# Mutating a nanobody against an FHA domain-containing protein

We start with a 117-residue nanobody, modelled with all three CDR loops against its target, an FHA domain-containing protein from Armatimonadota. Nothing here is measured: the structures and all effects on binding are a model's predictions.

The target, possibly one domain of the full protein: MVENDELKGTELEGEDQVEDAPNDGDDEEVECPEADVDAEDSVDEGGPPTARLVLKRNGVETDMTFEFRPPATVGRFDPTVGPVDVDLASLDEAQYISRKHARITLSEEGWLLEDLGSSNGSYVLRGDFERVESSPLVDGDEVAFGNARFVFRVSES

The starting nanobody: QVQLVESGGGLVQPGGSLRLSCAASRSLSSFFAVGWYRQAPGKERESVASHLISGSTYYADSVKGRFTISRDNAKNTVYLQMNSLKPEDTAVYYCTTRDMGGKERSWGQGTQVTVSS

Here is the predicted structure of the unmutated complex.
Amino acid sequence: MVENDELKGTELEGEDQVEDAPNDGDDEEVECPEADVDAEDSVDEGGPPTARLVLKRNGVETDMTFEFRPPATVGRFDPTVGPVDVDLASLDEAQYISRKHARITLSEEGWLLEDLGSSNGSYVLRGDFERVESSPLVDGDEVAFGNARFVFRVSES
Amino acid sequence: QVQLVESGGGLVQPGGSLRLSCAASRSLSSFFAVGWYRQAPGKERESVASHLISGSTYYADSVKGRFTISRDNAKNTVYLQMNSLKPEDTAVYYCTTRDMGGKERSWGQGTQVTVSS
């Protein structure tokens, strides 16, 4: 029996390209078993959020926002790895997001994005999307973790 | 809007080879995924191969070991090398892309591949 995804009437285009998915999530298995560094090494406490990632789909900012304080780990929550500060597991794009994907920090030199060895990469928009190991961020920069695209925004002090 | 132009299709005998090309009007680094689908007569369009911006590649089981997807960023071109072709590979082959952060695909007009003696 073959069912047409469009007959369900609620598809947001996410299921017509299952072949773009990593072949059966192979990269997450490689990361999980040997990464014995604590995923919870810097749980930030107290205070209001100082930044947010605003999900952007098909060129349009959505109302999905992920607030955080630096330092913040970004990833897809997995109980075998532990919590992340910005948990993207609920997104349709989560299949391309590593459990410990990236970290966003703040220093006297400004905001910094660091990739934590993700399988599908961390990217910053500089004309085109550029894969980064680390990159400065400023308010309004666009970033991606796998295919999850965001606008980075800093809260007022 | 991206434009995708396929070429390299044609008639080939079983066991032969073809190389499909897809020229994109934008940098390949603007796409999360590039790939190839095909549609045989009377059948639904199916995925053949994809190449993610990360470098990961994926293939349908029916073509694994025979087809190879690749890309040339300098030429904004995606390739599909098709070896050991079978009559079952006869189809219109479509180049496709998905933008970073996009769920919708862009499609080329397709190129015919016919495998027949």
């Amino acid at each position: 029996m073959v069912e047409n995804d469009e007959l369900k009437g609620t598809e947001l285009e996410g299921e017509d390209q299952v072949e773009d998915a990593p072949n059966d999530g192979d990269d997450e298995e490689v990361e999980c078993p040997e990464a014995d560094v604590d995923a919870e090494d810097s749980v930030d406490e107290g205070g209001p959020p100082t930044a947010r990632l605003v999900l952007k789909r098909n060129g349009v900012e959505t109302d999905m926002t992920f607030e955080f304080r630096p330092p913040a780990t970004v990833g897809r929550f997995d109980p075998t790895v532990g919590p992340v500060d910005v948990d993207l597991a609920s997104l349709d794009e989560a299949q391309y997001i590593s459990r410990k994907h990236a970290r966003i920090t703040l220093s006297e030199e400004g905001w910094l994005l660091e990739d934590l060895g993700s399988s599908n990469g961390s990217y910053v928009l500089r004309g085109d999307f550029e894969r980064v190991e680390s990159s400065p961020l400023v308010d309004g920069d666009e970033v991606a973790f796998g295919n999850a695209r965001f606008v980075f925004r800093v809260s007022e002090s | 809007q991206v434009q995708l132009v396929e070429s390299g299709g044609g008639l080939v005998q079983p066991g032969g080879s073809l190389r499909l090309s897809c020229a994109a009007s934008r940098s390949l680094s603007s796409f999360f995924a590039v790939g190839w689908y095909r549609q045989a007569p009377g059948k639904e369009r199916e995925s053949v191969a994809s190449h993610l911006i990360s470098g990961s590649t994926y293939y349908a089981d029916s073509v694994k070991g025979r087809f190879t997807i690749s890309r040339d960023n300098a030429k904004n071109t995606v390739y599909l090398q098709m070896n050991s072709l079978k009559p079952e590979d006869t189809a219109v082959y479509y180049c496709t892309t998905r933008d970073m952060g996009g769920k919708e695909r862009s499609w080329g007009q397709g190129t015919q591949v016919t495998v027949s003696s």

Numbering runs sequentially along each chain, not by an antibody scheme. In CDR1, S27 and S29 meet target D128, while F32 rests on target Y96, G146 and N147. In CDR2, I53 lies against target Y123, and S54 against target N120. CDR3 sets M100 on target Y123, F129 and A144, and runs its backbone past target N58 and N147. Other binder residues, including Y37, Y58, R98 and R105, reach the target's acidic stretch from D16 to P22. This design is our first lead, and each round mutates the current lead.

Round 1. With S54G+G101S, predicted affinity falls steeply. In the lead, binder S54 hydrogen-bonds through its backbone to target R131, and binder G101 does likewise to target N58 and N147. The mutant cannot be placed reliably, so we have no new contacts to read and cannot divide the blame. We keep the starting design.

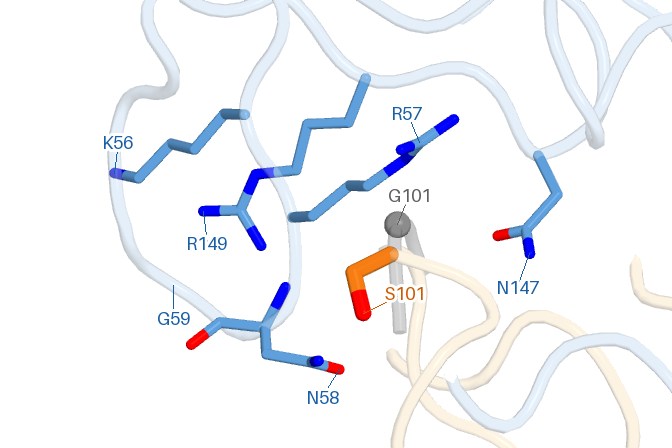
G101S overlaid on the earlier pose near target N58 and N147, with the old side chain gray, the new one orange and target residues blue. In every panel, a dashed line is a polar contact in that particular model; a bond that most other predictions lack is treated as absent in the text.

Round 2. Y58H+R105Q scores above the starting design and becomes the current lead. Binder Y58 had rested on target A21 and P22, and binder R105 had a salt bridge to target D20; neither replacement holds a lasting contact. The nanobody shifts, and its A33 and R98 also let go of D20. Lost contacts hardly explain a gain, but they suggest that gripping this acidic stretch is dispensable.

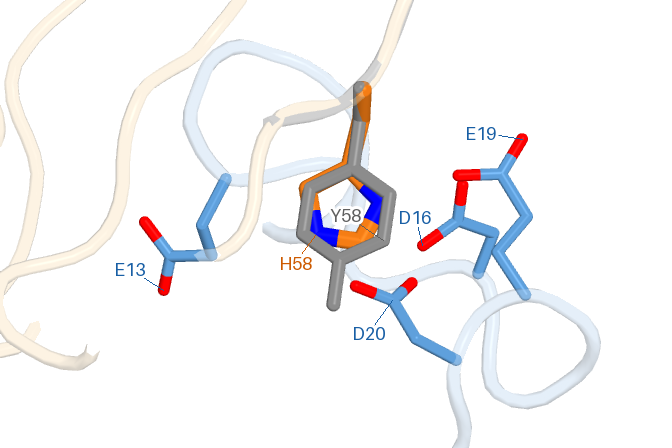
Y58H, with the old binder overlaid on the new pose, near target E13, D16, E19 and D20.

Round 3. G101H is predicted to be severely damaging, and we drop it. The binder's glycine made backbone hydrogen bonds to target N58 and N147; with histidine, no dependable pose emerges. Glycine fits tight spaces and adopts backbone angles that other residues resist, and either property may be needed between these target loops.

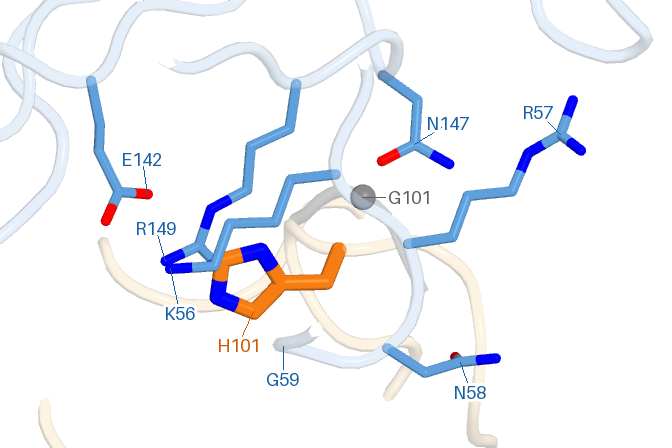
G101H overlaid on the earlier pose, among target R57, N58, N147 and R149.

Round 4. Predicted affinity is lower with S27R. The serine's hydrogen bond to target D128 becomes a salt bridge, and the pose moves. Binder S29 switches from packing against D128 to hydrogen-bonding with it, while binder L52 and M100 gain contact with target Y96 and N147, respectively. These attractive-looking changes do not account for the decline. Serine stays.

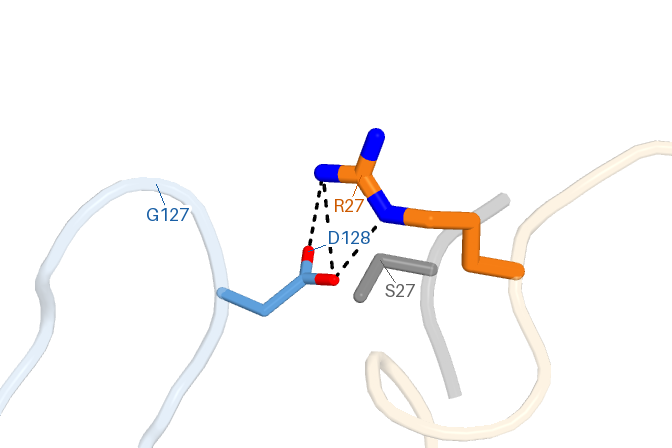
S27R beside target G127 and D128.

Round 5. S29K is favored by the calculation, and we carry it forward. Like serine, the lysine lies against target D128, but in an adjusted pose it adds a salt bridge to target E130 and a backbone-to-backbone hydrogen bond with target F129. A long, positive side chain plausibly suits this acidic edge.

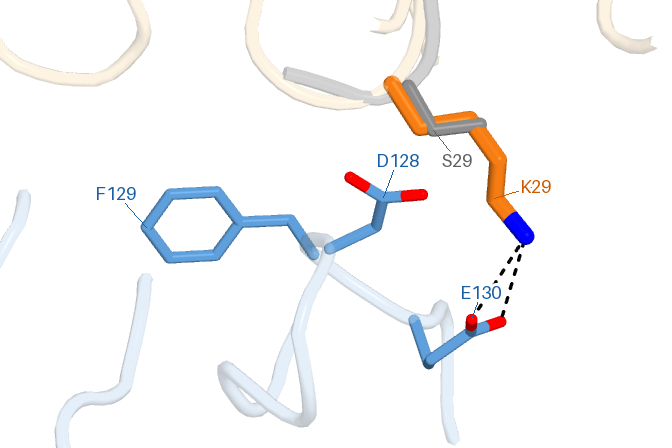
S29K with target D128, F129 and E130.

Round 6. A33L leaves predicted affinity about where it was. Neither alanine nor leucine keeps a steady hold on the target here, so the extra hydrophobic bulk apparently finds nothing to cover. The current lead retains alanine.

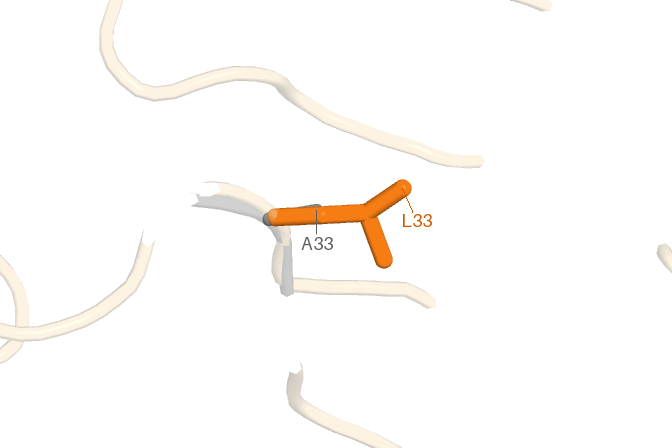
A33L, with no target residue near enough to be drawn.

Round 7. M100L+K103Y scores below the current lead and is set aside. Leucine still covers target F129 and A144, but loses methionine's contact with target Y123 and its backbone hydrogen bond to target R149. Tyrosine removes a positive charge near target R57, yet trades lysine's salt bridge with target D92 for a hydrogen bond. Binder G102 also loses its bond to target N147. Shorter reach, lost charge pairing or both could be responsible.

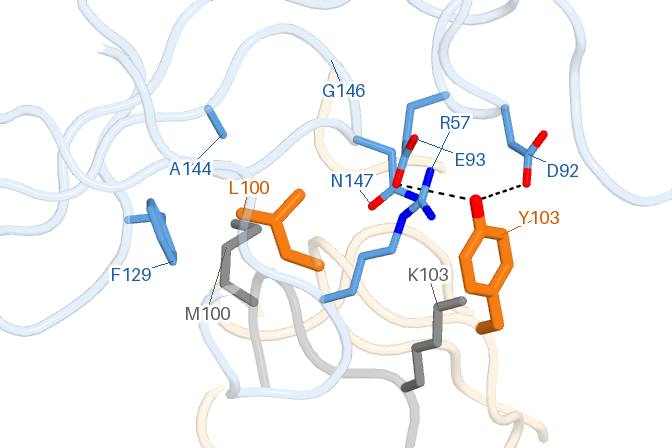
M100L+K103Y among target R57, D92, F129, A144 and N147.

Round 8. The calculation strongly disfavors S27K+L52F, so the lead stands. Binder K27 forms a salt bridge to target D128 in place of a hydrogen bond, but the nanobody moves and its K29 loses the bridge to target E130. Binder L52 had grazed target Y96 and N120; phenylalanine finds no stable partner. This echoes round 4, although here either mutation could carry the cost.

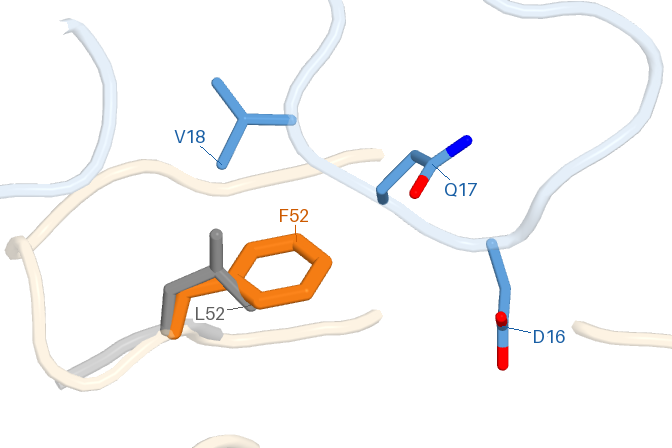
L52F, with the old binder overlaid on the new pose, near target D16, Q17 and V18.

Round 9. For F32L+D99L, predicted affinity is far lower. Binder F32 had spread its ring over target Y96, G146 and N147, whereas binder D99 only brushed N147. The mutant has no trustworthy placement. Losing the flat aromatic surface is a reasonable suspect, but the pair does not isolate it. We keep neither mutation.

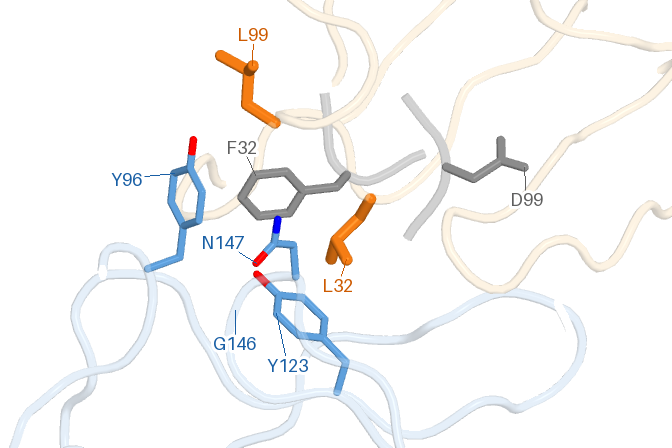
F32L+D99L with target Y96, Y123, G146 and N147.

Round 10. S54T+G102S scores far below the current lead and is discarded. Binder S54 had hydrogen-bonded to target N120 and R131, and the backbone of binder G102 to target N147. The model now settles on no convincing arrangement. Threonine's extra methyl group might crowd the site, or serine might disturb CDR3; we cannot tell which.

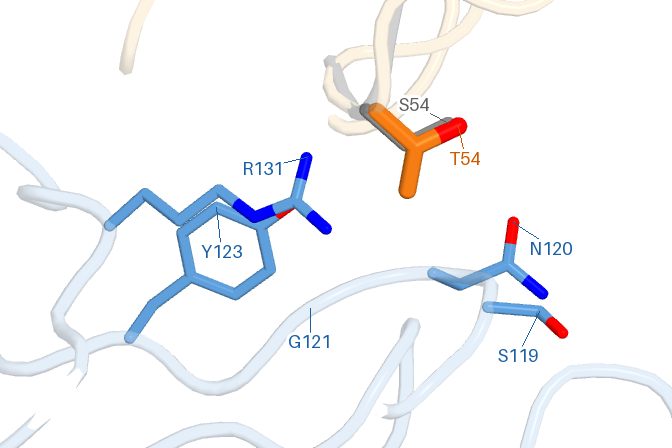
S54T overlaid on the earlier pose, beside target N120, Y123 and R131.

Round 11. With D99F+G102D, predicted affinity rises, and we have a new lead. Binder F99 lightly touches target F129 and R149 as well as N147. Binder D102 gives up glycine's backbone bond to N147 and merely skims target N58, G59 and N147. As the nanobody resettles, its S30 hydrogen-bonds to target D128 and the backbone of target F129, and nestles against that residue. Meanwhile binder S27, K29 and M100 lose their polar links to target D128, E130 and R149, respectively. The benefit may come from this reseating, and neither mutation can claim it alone.

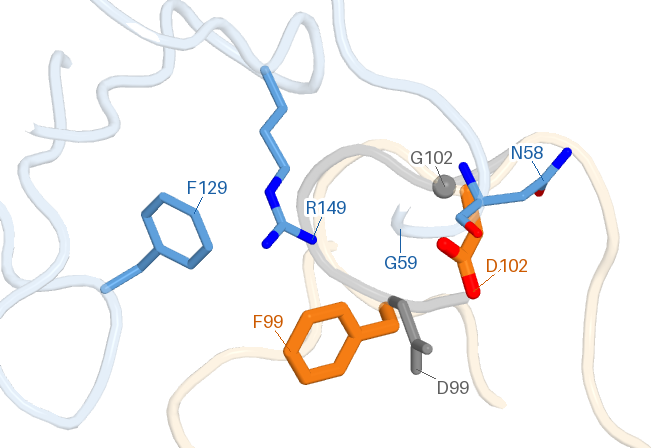
D99F+G102D, with the old binder overlaid on the new pose, near target N58, G59, F129 and R149.

Round 12. S27T+F99K is predicted to be highly damaging, and the lead is unchanged. Threonine loses serine's faint touch on target D128, and lysine only brushes target N147. In the altered pose, binder G101 gains a backbone-to-backbone bond with N147, but binder S30 no longer sits snugly on target F129. Lysine may be unwelcome near positively charged target R149, though the accompanying mutation leaves that open.

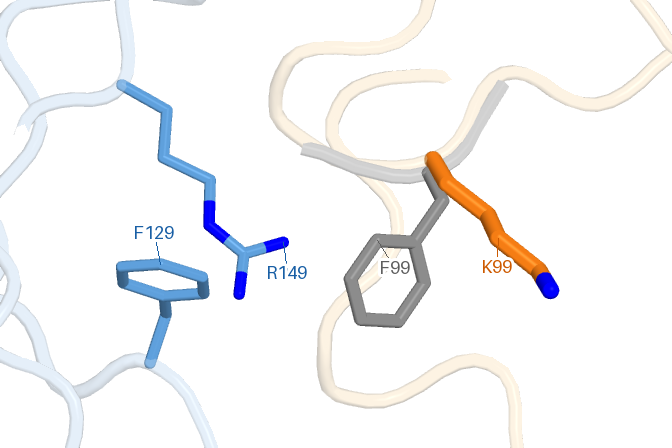
F99K beside target F129 and R149.

Round 13. Predicted affinity falls sharply with D102L. Leucine presses against target N58, which aspartate only skimmed, yet the pose changes and binder S30 again loses its packing against target F129. I infer that a bulky hydrophobic group suits this polar loop poorly and may unseat CDR1 from a distance. Aspartate stays.

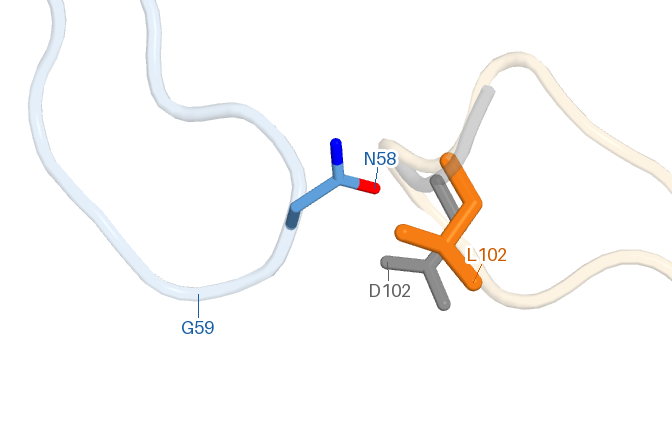
D102L next to target N58 and G59.

Round 14. M100F+G101E is heavily disfavored by the calculation, and we leave it behind. In the lead, binder M100 covers target Y123, F129, A144 and N147, while binder G101 bonds to target N58 and N147. The mutant yields no credible pose. Given round 3, replacing the glycine may be enough to explain this, so we learn little about phenylalanine itself.

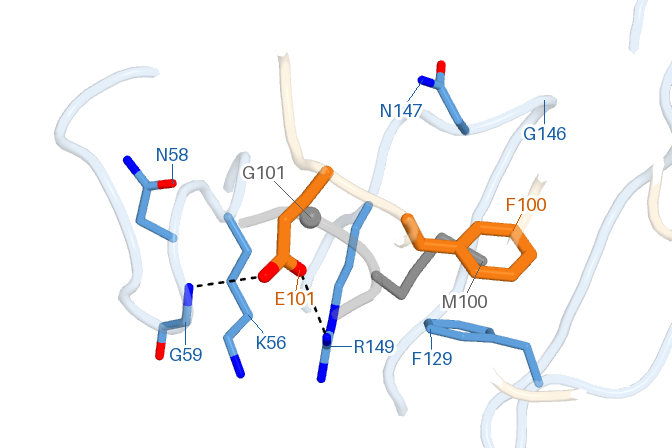
M100F+G101E among target N58, F129, N147 and R149.

Round 15. Q105N is predicted to be tolerated, with no clear gain or loss. Glutamine had no persistent partner, and the shorter asparagine only grazes target L12. The length of this amide seems to matter little, and we retain glutamine.

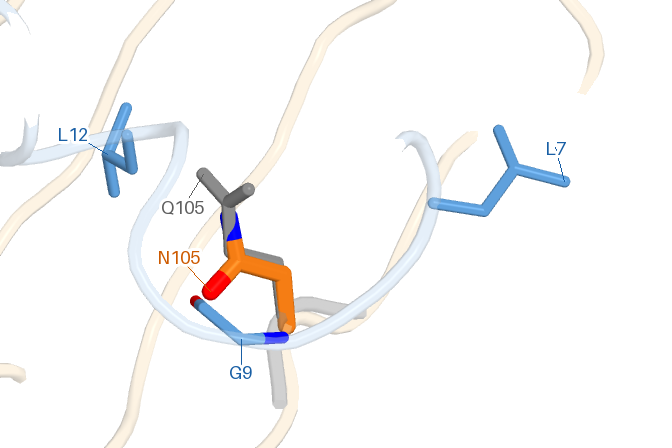
Q105N, with the old binder overlaid on the new pose, near target L7, G9 and L12.

Round 16. H58Y, which restores the original tyrosine, scores about level with the current lead. The pose moves, but neither ring engages the target steadily, and histidine stays. This hints that R105Q mattered more in round 2, although the surrounding design has since changed.

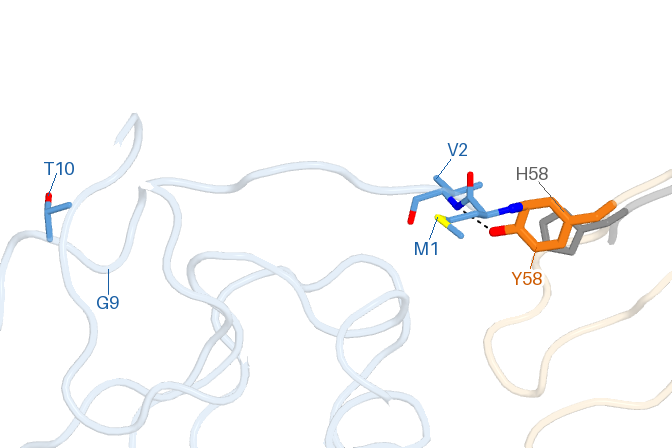
H58Y with target M1, V2, G9 and T10.

The best design overall is the lead from round 11, carrying S29K+Y58H+D99F+G102D+R105Q. Its predicted affinity is far higher than the starting design's, and its interface is modelled with confidence.

Its sequence: QVQLVESGGGLVQPGGSLRLSCAASRSLKSFFAVGWYRQAPGKERESVASHLISGSTHYADSVKGRFTISRDNAKNTVYLQMNSLKPEDTAVYYCTTRFMGDKEQSWGQGTQVTVSS

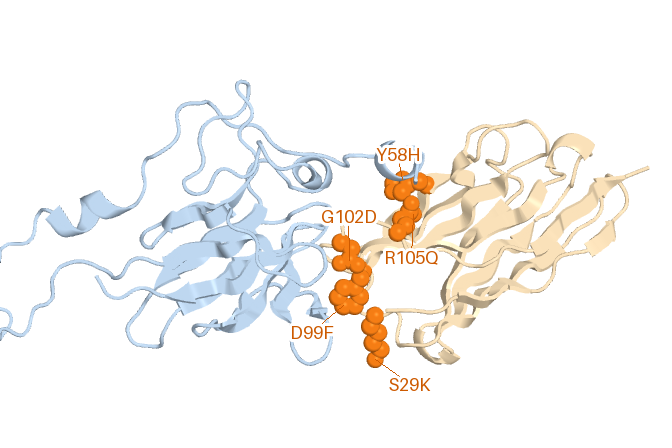
The whole final complex, with the target pale blue, the binder pale orange and side chains that differ from the start as orange spheres.

So what does this target want? The predictions favor a CDR1 that follows target D128 and F129, with lysine at binder position 29 and a small hydrogen-bonding serine at 30, while aromatic F32 covers target Y96, G146 and N147. In CDR2, hydrophobic I53 meets target Y123 and small, polar S54 meets target N120. Of these binder positions, only 29 is tested alone.

In CDR3, the favored design lays a long, flexible methionine at 100 across target Y123, F129, A144 and N147. It keeps glycine at 101 for backbone bonds to target N58 and N147, and lysine at 103 for a salt bridge to target D92. Binder F99 and D102 are predicted to be advantageous together, despite their light contacts. Binder positions 33, 58 and 105 need no firm contact of their own.

The predictions argue against replacing binder G101, putting leucine at 102, or placing a long positive side chain at 27. They also counsel caution with the paired changes that remove the binder's rings at 32 or 99, or alter M100 and K103. Against this target, an added salt bridge or closer packing can accompany lower predicted affinity, so judge each mutation by how the whole nanobody sits.